# Exploring an antibody interface with a death-on-curing toxin

Our target is a type II toxin-antitoxin system death-on-curing family toxin from Komagataeibacter: MNEPEFLEVDAVLFLHDCALREYGGAQGIKSADLLHSALDRPLNRYHYADPVPVDLFDIAAAYAFGIAGNHPFNDANKRTGWACCVLFLKANGQNVAITAPDVVERMVALVERKIDETEFAIWLRKHQLP

Our starting binder is an antibody Fv, with heavy (HC) and light (LC) variable domains: VH: EVQLVQSGAEVKKPGSSVKVSCKASGGTFRLSVISWVRQAPGQGLEWMGGIARLFDLTNYAQKFQGRVTITADESTSTAYMELSSLRSEDTAVYYCARSSVANIFPIDSWGQGTLVTVSS VL: NFMLTQPHSVSESPGKTVTISCTRSSGNSLISLIYWYQQRPGSAPTTVIYREGRRHSGVPDRFSGSIDSSSNSASLTISGLKTEDEADYYCQSFDASPFSMVFGGGTKLTVL

Predicted complex (target, then binder):
């Protein structure tokens, strides 16, 4: 695949601010190191894909899991992880259509490791718009 | 590369309003954050607010809350900044600035600026 | 809720090196989100340095940026100073929650 446009940290912080404005919660970054690590995950999925190919949905799932799982913020980690996942897809020409209850259920399952990133990516692919 | 072209200079009386336009070309407008920054004569840069249509978000600097309205028309790829209840200290060059939603910053394109003069 | 403090002016001779400081008064432990803009008289600002000292496209390699997180500050360094570098320089950052954009007061660089 061609190199995708990755999200930079300031876009992630912007999405976190949006999530707090919409849903409330405590402001602030809990750990800058965990945030950096979360943002490295999608880059690593792309750069270390050589024996097994990856697509945009695999990389998007890495945003969702990395942010929601590493918990770099005081609040809104799952919502921010999902928003980054969706923004990455949109910035690279892909869209998904999923209801809010389904998103919440899947993000909880992902963070609780009831599903893995690969299963999350498959689910994203099933909901892509033309 | 995104290019931003702003509306022309205006002279306004105190108490009136001004609406400055900013037309974007060379990119996907929906994937842009448009910020408005002003500069009074001999002074520094001052952020007024911005709009990101993808997020249905418009945010204003507290100093301008209640006086500024920022809007965007996706069909014409044009953002607008309207400042009401003008005072002489609102005399400034008003810039629009664009960044990608994937980056937010740095600003990757600036408009040419619009001089607004407020005089009696 | 923070301020960015820059020296009002700096000057140096052609061929020498100048450093412009930018100090954040307070804030969260955000990753080094300091950006630098150049503004020549009568012109719109242009981006020169962004996040972690990265140069914007087309900026000469004699421009560099650095962050000192222990002093909560950033620096713009211009080596091999040229008369065309005479301009106003602004640092910029933002607060994450609530989102707000903050500019430093600007530094006038004079090349003597």

Numbering runs sequentially along each chain. Antibody residues carry HC or LC, and residues without a prefix belong to the target.

The site centers on a helix that presents acidic Asp10 and Asp17 alongside nonpolar Ala11, Leu13, Phe14 and Leu15. Leading into it is a loop containing Glu5, Leu7 and Glu8. The HC also reaches Leu87 and Lys90, while the LC reaches Ile29.

Every structure and binding effect here is inferred by computation, not observed in an experiment. We compare each mutant with the working design, the best one so far.

## 1. HC A102H

We begin in CDR-H3 with HC A102H, and predicted binding is essentially unchanged. HC Ala102 rests against Glu5 and shares a backbone-to-backbone hydrogen bond with Glu8. Histidine keeps both contacts, reaches Leu7 and hydrogen-bonds to Glu5. However, HC Ser100 loses its own bond to Glu5, so gain and loss may cancel. We stay with alanine.

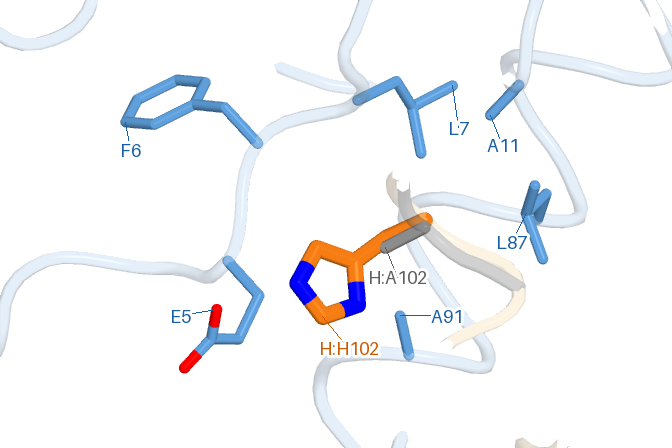
HC A102H is shown near Glu5, Phe6 and Leu7, with the old side chain gray, the new one orange and target residues blue. Throughout, dashed lines are the polar contacts of just the one model drawn; the discussion ignores those that don't recur across predictions.

## 2. HC A102T

At the same position, HC A102T outperforms the working design in silico. Threonine preserves alanine's contacts, touches Leu7 and adds a hydrogen bond to Glu5. Elsewhere, the HC Ile104 backbone gains a bond to Asp10, while LC Arg54 loses its salt bridge to Glu8.

Histidine also reaches Leu7 and Glu5, so those contacts alone cannot be the explanation. Perhaps threonine fits this loop with less bulk to accommodate. We carry it forward.

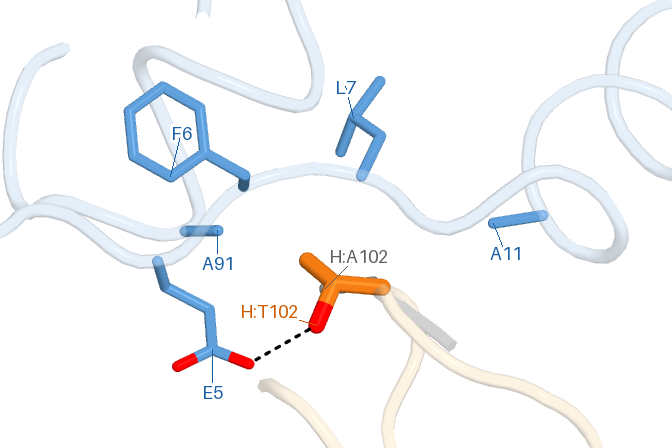
HC A102T appears with Glu5, Leu7 and Ala11.

## 3. HC T102S

With HC T102S, predicted binding is weaker. Serine retains the hydroxyl group, and the hydrogen bonds to Glu5 and the Glu8 backbone survive. But it lacks threonine's methyl group and no longer touches Leu7, and the bond from HC Ile104 to Asp10 disappears too. This suggests that the methyl helps seat CDR-H3 against the target. Threonine stays.

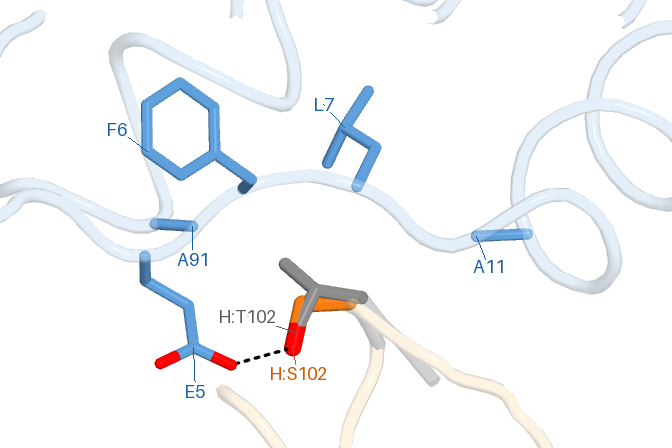
HC T102S is drawn beside Glu5, Phe6 and Leu7.

## 4. HC L57G

Now to CDR-H2, where HC L57G is superior by the score. Leucine lies against Phe14, whereas glycine only grazes Phe14 and Cys18. Look at the neighbors, though: HC Asn59 now meets Phe14 and hydrogen-bonds to Asp17, and HC Leu54 reaches Leu87, although HC Leu31 loses contact with Ala91.

Removing a side chain frees space and lets the backbone bend more easily, which may help the loop settle against the helix. Glycine joins the working design.

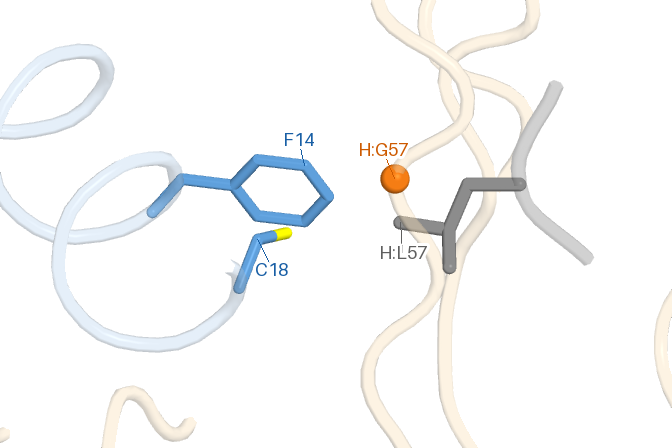
HC L57G is shown with Phe14 and Cys18.

## 5. LC F99L

In CDR-L3, LC F99L makes predicted binding much weaker. The phenylalanine spans Leu13, Phe14 and Asp17, and its backbone hydrogen-bonds to Asp17. Leucine still touches Phe14 and Asp17 but gives up Leu13 and that bond.

The losses spread to the other chain: HC Asn59 lets go of Phe14 and Asp17, and HC Tyr60 loses a backbone bond to Arg21. LC Tyr35 does gain a bond to Asp10. The broad ring plausibly supports both chains against the helix, and we keep it.

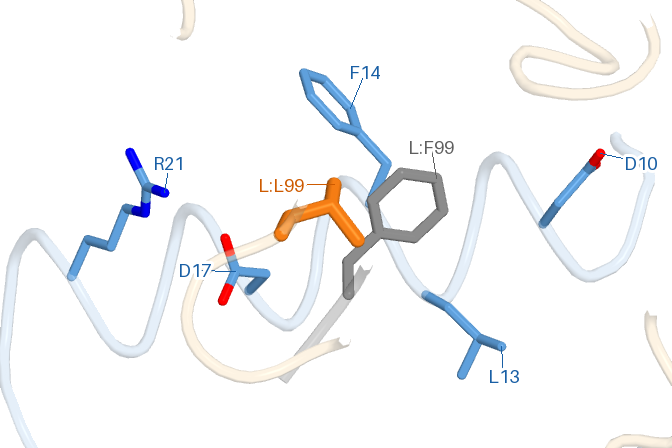
LC F99L appears among Leu13, Phe14, Asp17 and Arg21.

## 6. HC F105L

The same replacement in CDR-H3, HC F105L, leaves predicted binding about the same. Leucine loses the ring's packing against Asp10 but preserves the backbone hydrogen bond to it. Meanwhile, HC Asn59 trades its bond to Asp17 for bonds to Arg21 and the Phe14 backbone. At HC position 105, the backbone may matter more than the ring. The working design keeps phenylalanine.

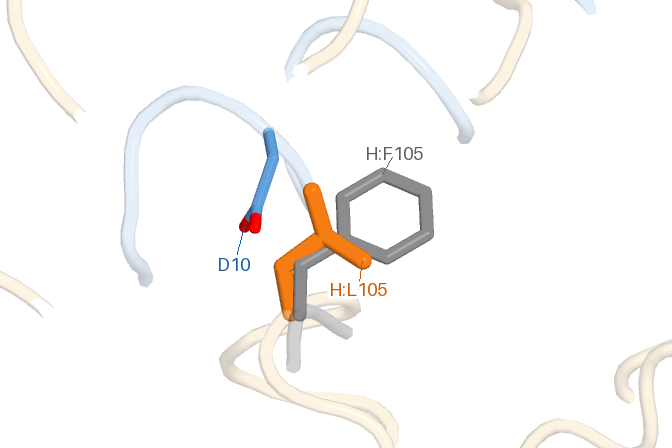
HC F105L is drawn next to Asp10.

## 7. HC P106A + LC L30I

Predicted binding is improved by the pair HC P106A + LC L30I. In CDR-H3, proline has no steady target contact, and alanine merely brushes Asp10. In CDR-L1, isoleucine touches Ile29 and Ala32, just as leucine does.

What changes is how the antibody sits. HC Leu31 gains contact with Ala91, LC Ile31 with Ile29, and LC Leu33 with Val9. In exchange, HC Leu54 leaves Leu87 and Lys90, and HC Asn59 leaves Phe14. Releasing proline's backbone constraint or moving a side-chain branch could cause this shift, but we cannot separate the two. Both go forward.

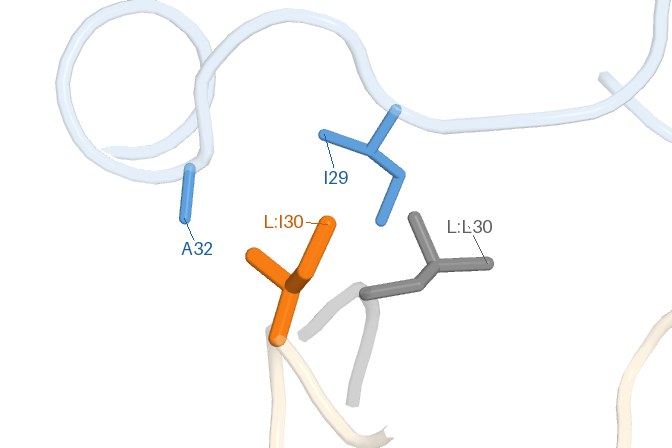
LC L30I is shown near Ile29 and Ala32, with the old binder laid onto the new pose.

## 8. HC T102H + LC I30M

HC T102H + LC I30M is far inferior by the score. In the current pose, HC Thr102 touches Leu7 and bonds to the Glu8 backbone. Histidine keeps these contacts, adds packing with Glu5 and Phe6, and hydrogen-bonds to Glu5. Methionine retains Ile29 and Ala32, while LC Ala96 loses Leu13.

These contacts do not explain so large a drop. Crowding by histidine or the flexibility of methionine could contribute, but neither is isolated here. We take neither replacement.

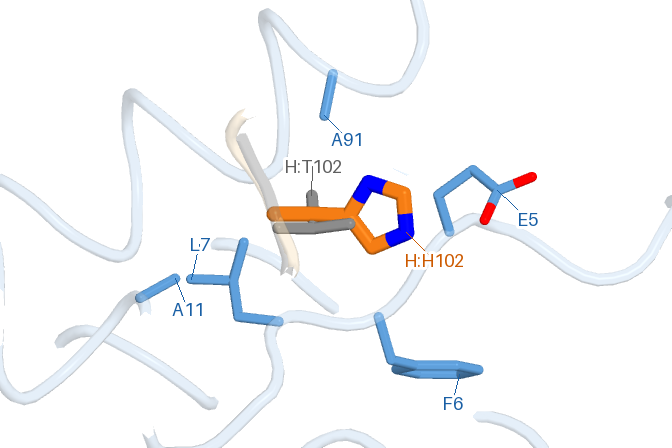
HC T102H appears beside Glu5, Phe6 and Leu7.

## 9. HC F55L

Back in CDR-H2, HC F55L underperforms in silico. Phenylalanine bridges a hydrophobic patch made of Phe14, Leu15 and Leu87, and the smaller leucine misses Leu15. HC Leu54 regains Lys90, but LC Ala96 loses Leu13 and LC Ser97 loses a hydrogen bond to Asp17. The ring seems to fill this patch more fully, and it remains in place.

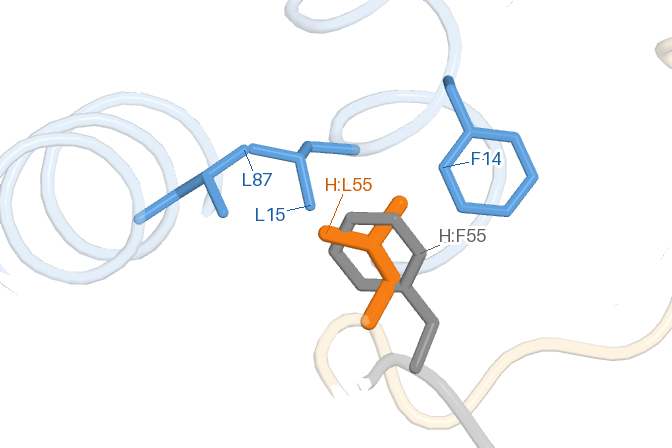
HC F55L is drawn with Phe14, Leu15 and Leu87.

## 10. HC T102Y + HC A106H

For HC T102Y + HC A106H, predicted binding is greatly reduced. Tyrosine keeps threonine's contacts with Leu7 and Glu8, extends to Glu5 and Ala91, and hydrogen-bonds to the Ala91 backbone. HC His106, like alanine, hardly meets Asp10. Farther away, LC Ser97 loses its bond to Asp17.

Notice that extra contacts need not mean stronger predicted binding. Added bulk may strain CDR-H3, although we cannot assign the effect to either residue. Threonine and alanine stay.

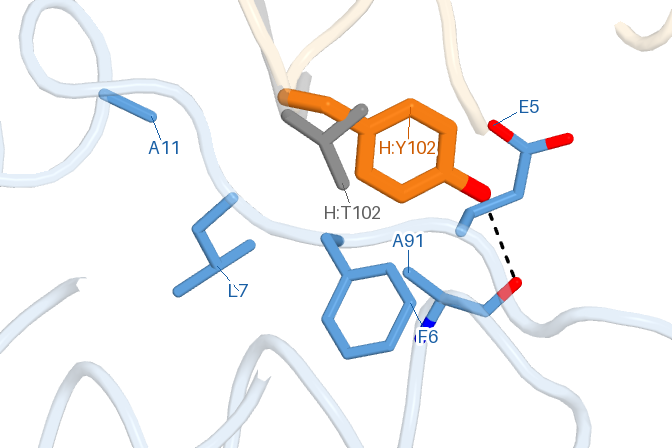
HC T102Y is shown among Glu5, Leu7 and Ala91.

## 11. LC S97A

LC S97A comes out about level by the score. This CDR-L3 serine hydrogen-bonds to Asp17 and Gln27, and alanine, lacking the hydroxyl, only skims them. The salt bridge from LC Arg54 to Glu8 also goes. One possible reason for the tolerance is that exposed polar groups can bond to water instead. We retain serine.

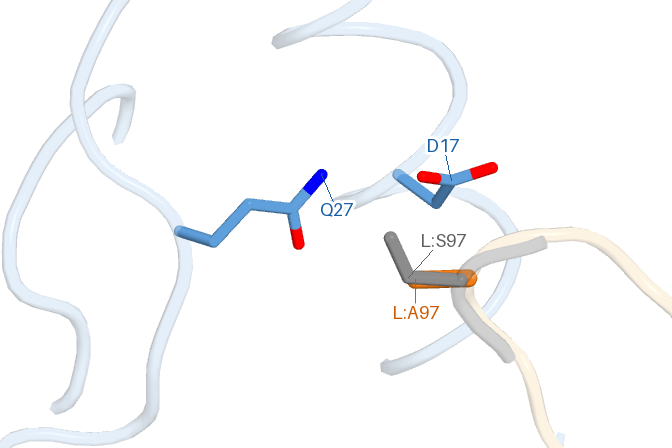
LC S97A appears with Asp17 and Gln27.

## 12. HC I104V

Shortening a CDR-H3 side chain with HC I104V leaves predicted binding effectively unchanged. Valine preserves the backbone bond to Asp10 and the packing against Ala11 and Phe14, and it also rests against Asp10. Isoleucine's extra carbon appears dispensable, but with no clear gain we keep the working design.

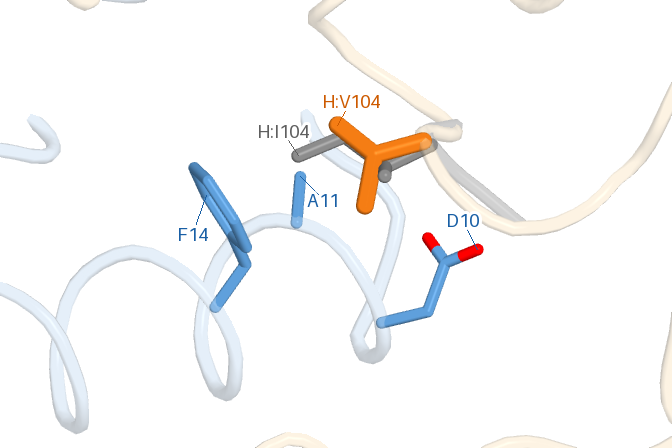
HC I104V is drawn beside Asp10, Ala11 and Phe14.

## 13. LC I30Q + LC A96G

The mutant LC I30Q + LC A96G performs on a par with the working design in silico. Where isoleucine nestles against Ile29 and Ala32, polar glutamine only grazes Ile29. Glycine gives up alanine's contact with Leu13 and scarcely reaches Asp17, while LC Ile31 loses Val9.

These nonpolar contacts may contribute little, or the two replacements may offset each other. Neither is adopted.

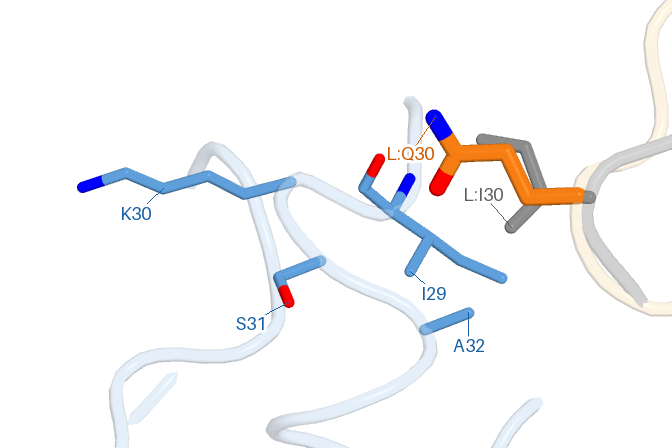
LC I30Q is shown near target residues Ile29, Lys30, Ser31 and Ala32.

## 14. HC L31F

Turning to CDR-H1, we find that HC L31F is inferior by the score. Leucine touches Ala91, and phenylalanine reaches both Ala91 and Lys90. No contact is lost to explain the result, though the rigid ring may fit this spot less comfortably. Leucine stays.

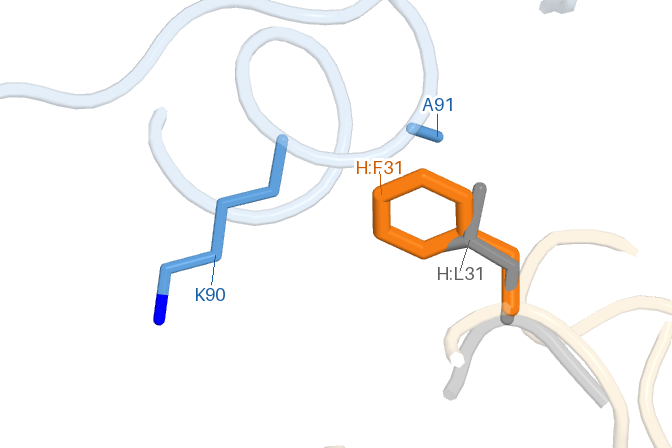
HC L31F appears next to Lys90 and Ala91.

## 15. HC F55I

Predicted binding is weaker with HC F55I. Isoleucine touches Phe14, Leu15 and Leu87, as phenylalanine does, and other HC residues gain contacts with Lys90 and Phe6. But the LC loses ground: LC Arg54 parts from Glu8, LC Ala96 from Leu13, and LC Ser97 from Asp17.

The last two losses also occur with leucine here, so the flat ring may help set how both chains meet the helix. We keep phenylalanine.

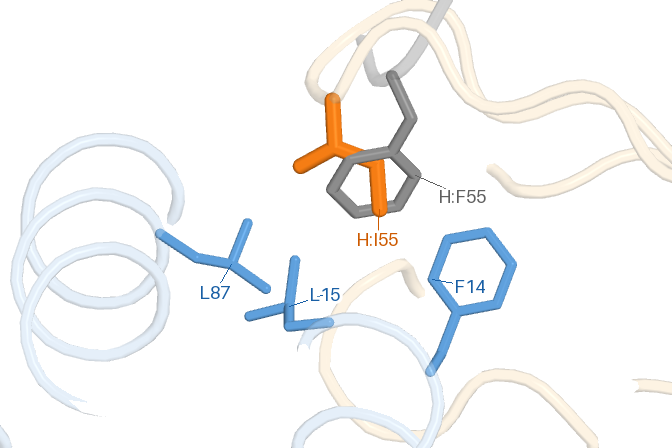
HC F55I is drawn among Phe14, Leu15 and Leu87.

## 16. HC I104M

HC I104M roughly matches the working design in silico. Methionine reproduces isoleucine's backbone bond to Asp10 and its contacts with Ala11 and Phe14. Together with valine, this suggests that the position accepts several nonpolar shapes. Isoleucine remains.

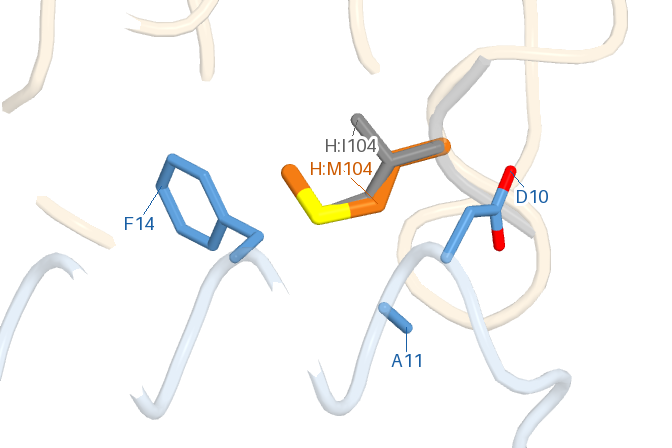
HC I104M is shown with Asp10, Ala11 and Phe14.

## The final design and what the target wants

The best design carries HC L57G + HC A102T + HC P106A + LC L30I, and its predicted binding is much stronger than that of the start, with a confidently modelled interface.

Its sequence is: VH: EVQLVQSGAEVKKPGSSVKVSCKASGGTFRLSVISWVRQAPGQGLEWMGGIARLFDGTNYAQKFQGRVTITADESTSTAYMELSSLRSEDTAVYYCARSSVTNIFAIDSWGQGTLVTVSS VL: NFMLTQPHSVSESPGKTVTISCTRSSGNSIISLIYWYQQRPGSAPTTVIYREGRRHSGVPDRFSGSIDSSSNSASLTISGLKTEDEADYYCQSFDASPFSMVFGGGTKLTVL

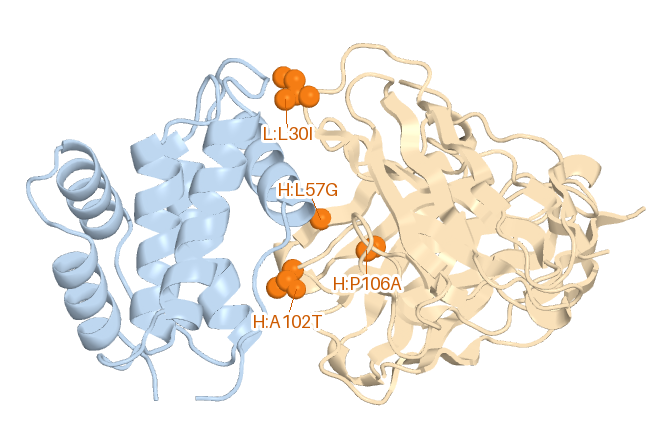
The whole final complex is shown with the target pale blue, the binder pale orange and the side chains that differ from the start as orange spheres.

So what do the predictions favor? First, they favor aromatic rings around Phe14. HC Phe55 covers the patch that includes Leu15 and Leu87, and LC Phe99 meets Phe14 from the other chain. Every aliphatic replacement tried at these positions weakens predicted binding, most sharply at LC position 99.

Second, they favor a CDR-H3 whose backbone engages the acidic stretch, with HC Thr102 bonding to Glu8, and HC Ile104 and HC Phe105 to Asp10. Compact, branched threonine is the preferred residue tried beside Leu7, while HC positions 104 and 105 tolerate other nonpolar side chains. LC Tyr35 bonds to Asp10, and LC Arg51 and LC Arg54 pair with Glu8, though no mutant tests them directly.

Third, they favor restraint in size: glycine at HC position 57, leucine over phenylalanine at HC position 31, and HC Ala106 together with LC Ile30. The hydroxyl of LC Ser97 appears optional.

By these predictions, the things to avoid are removing the rings beside Phe14, trimming HC Thr102 to serine, and adding bulk simply to touch more of the target.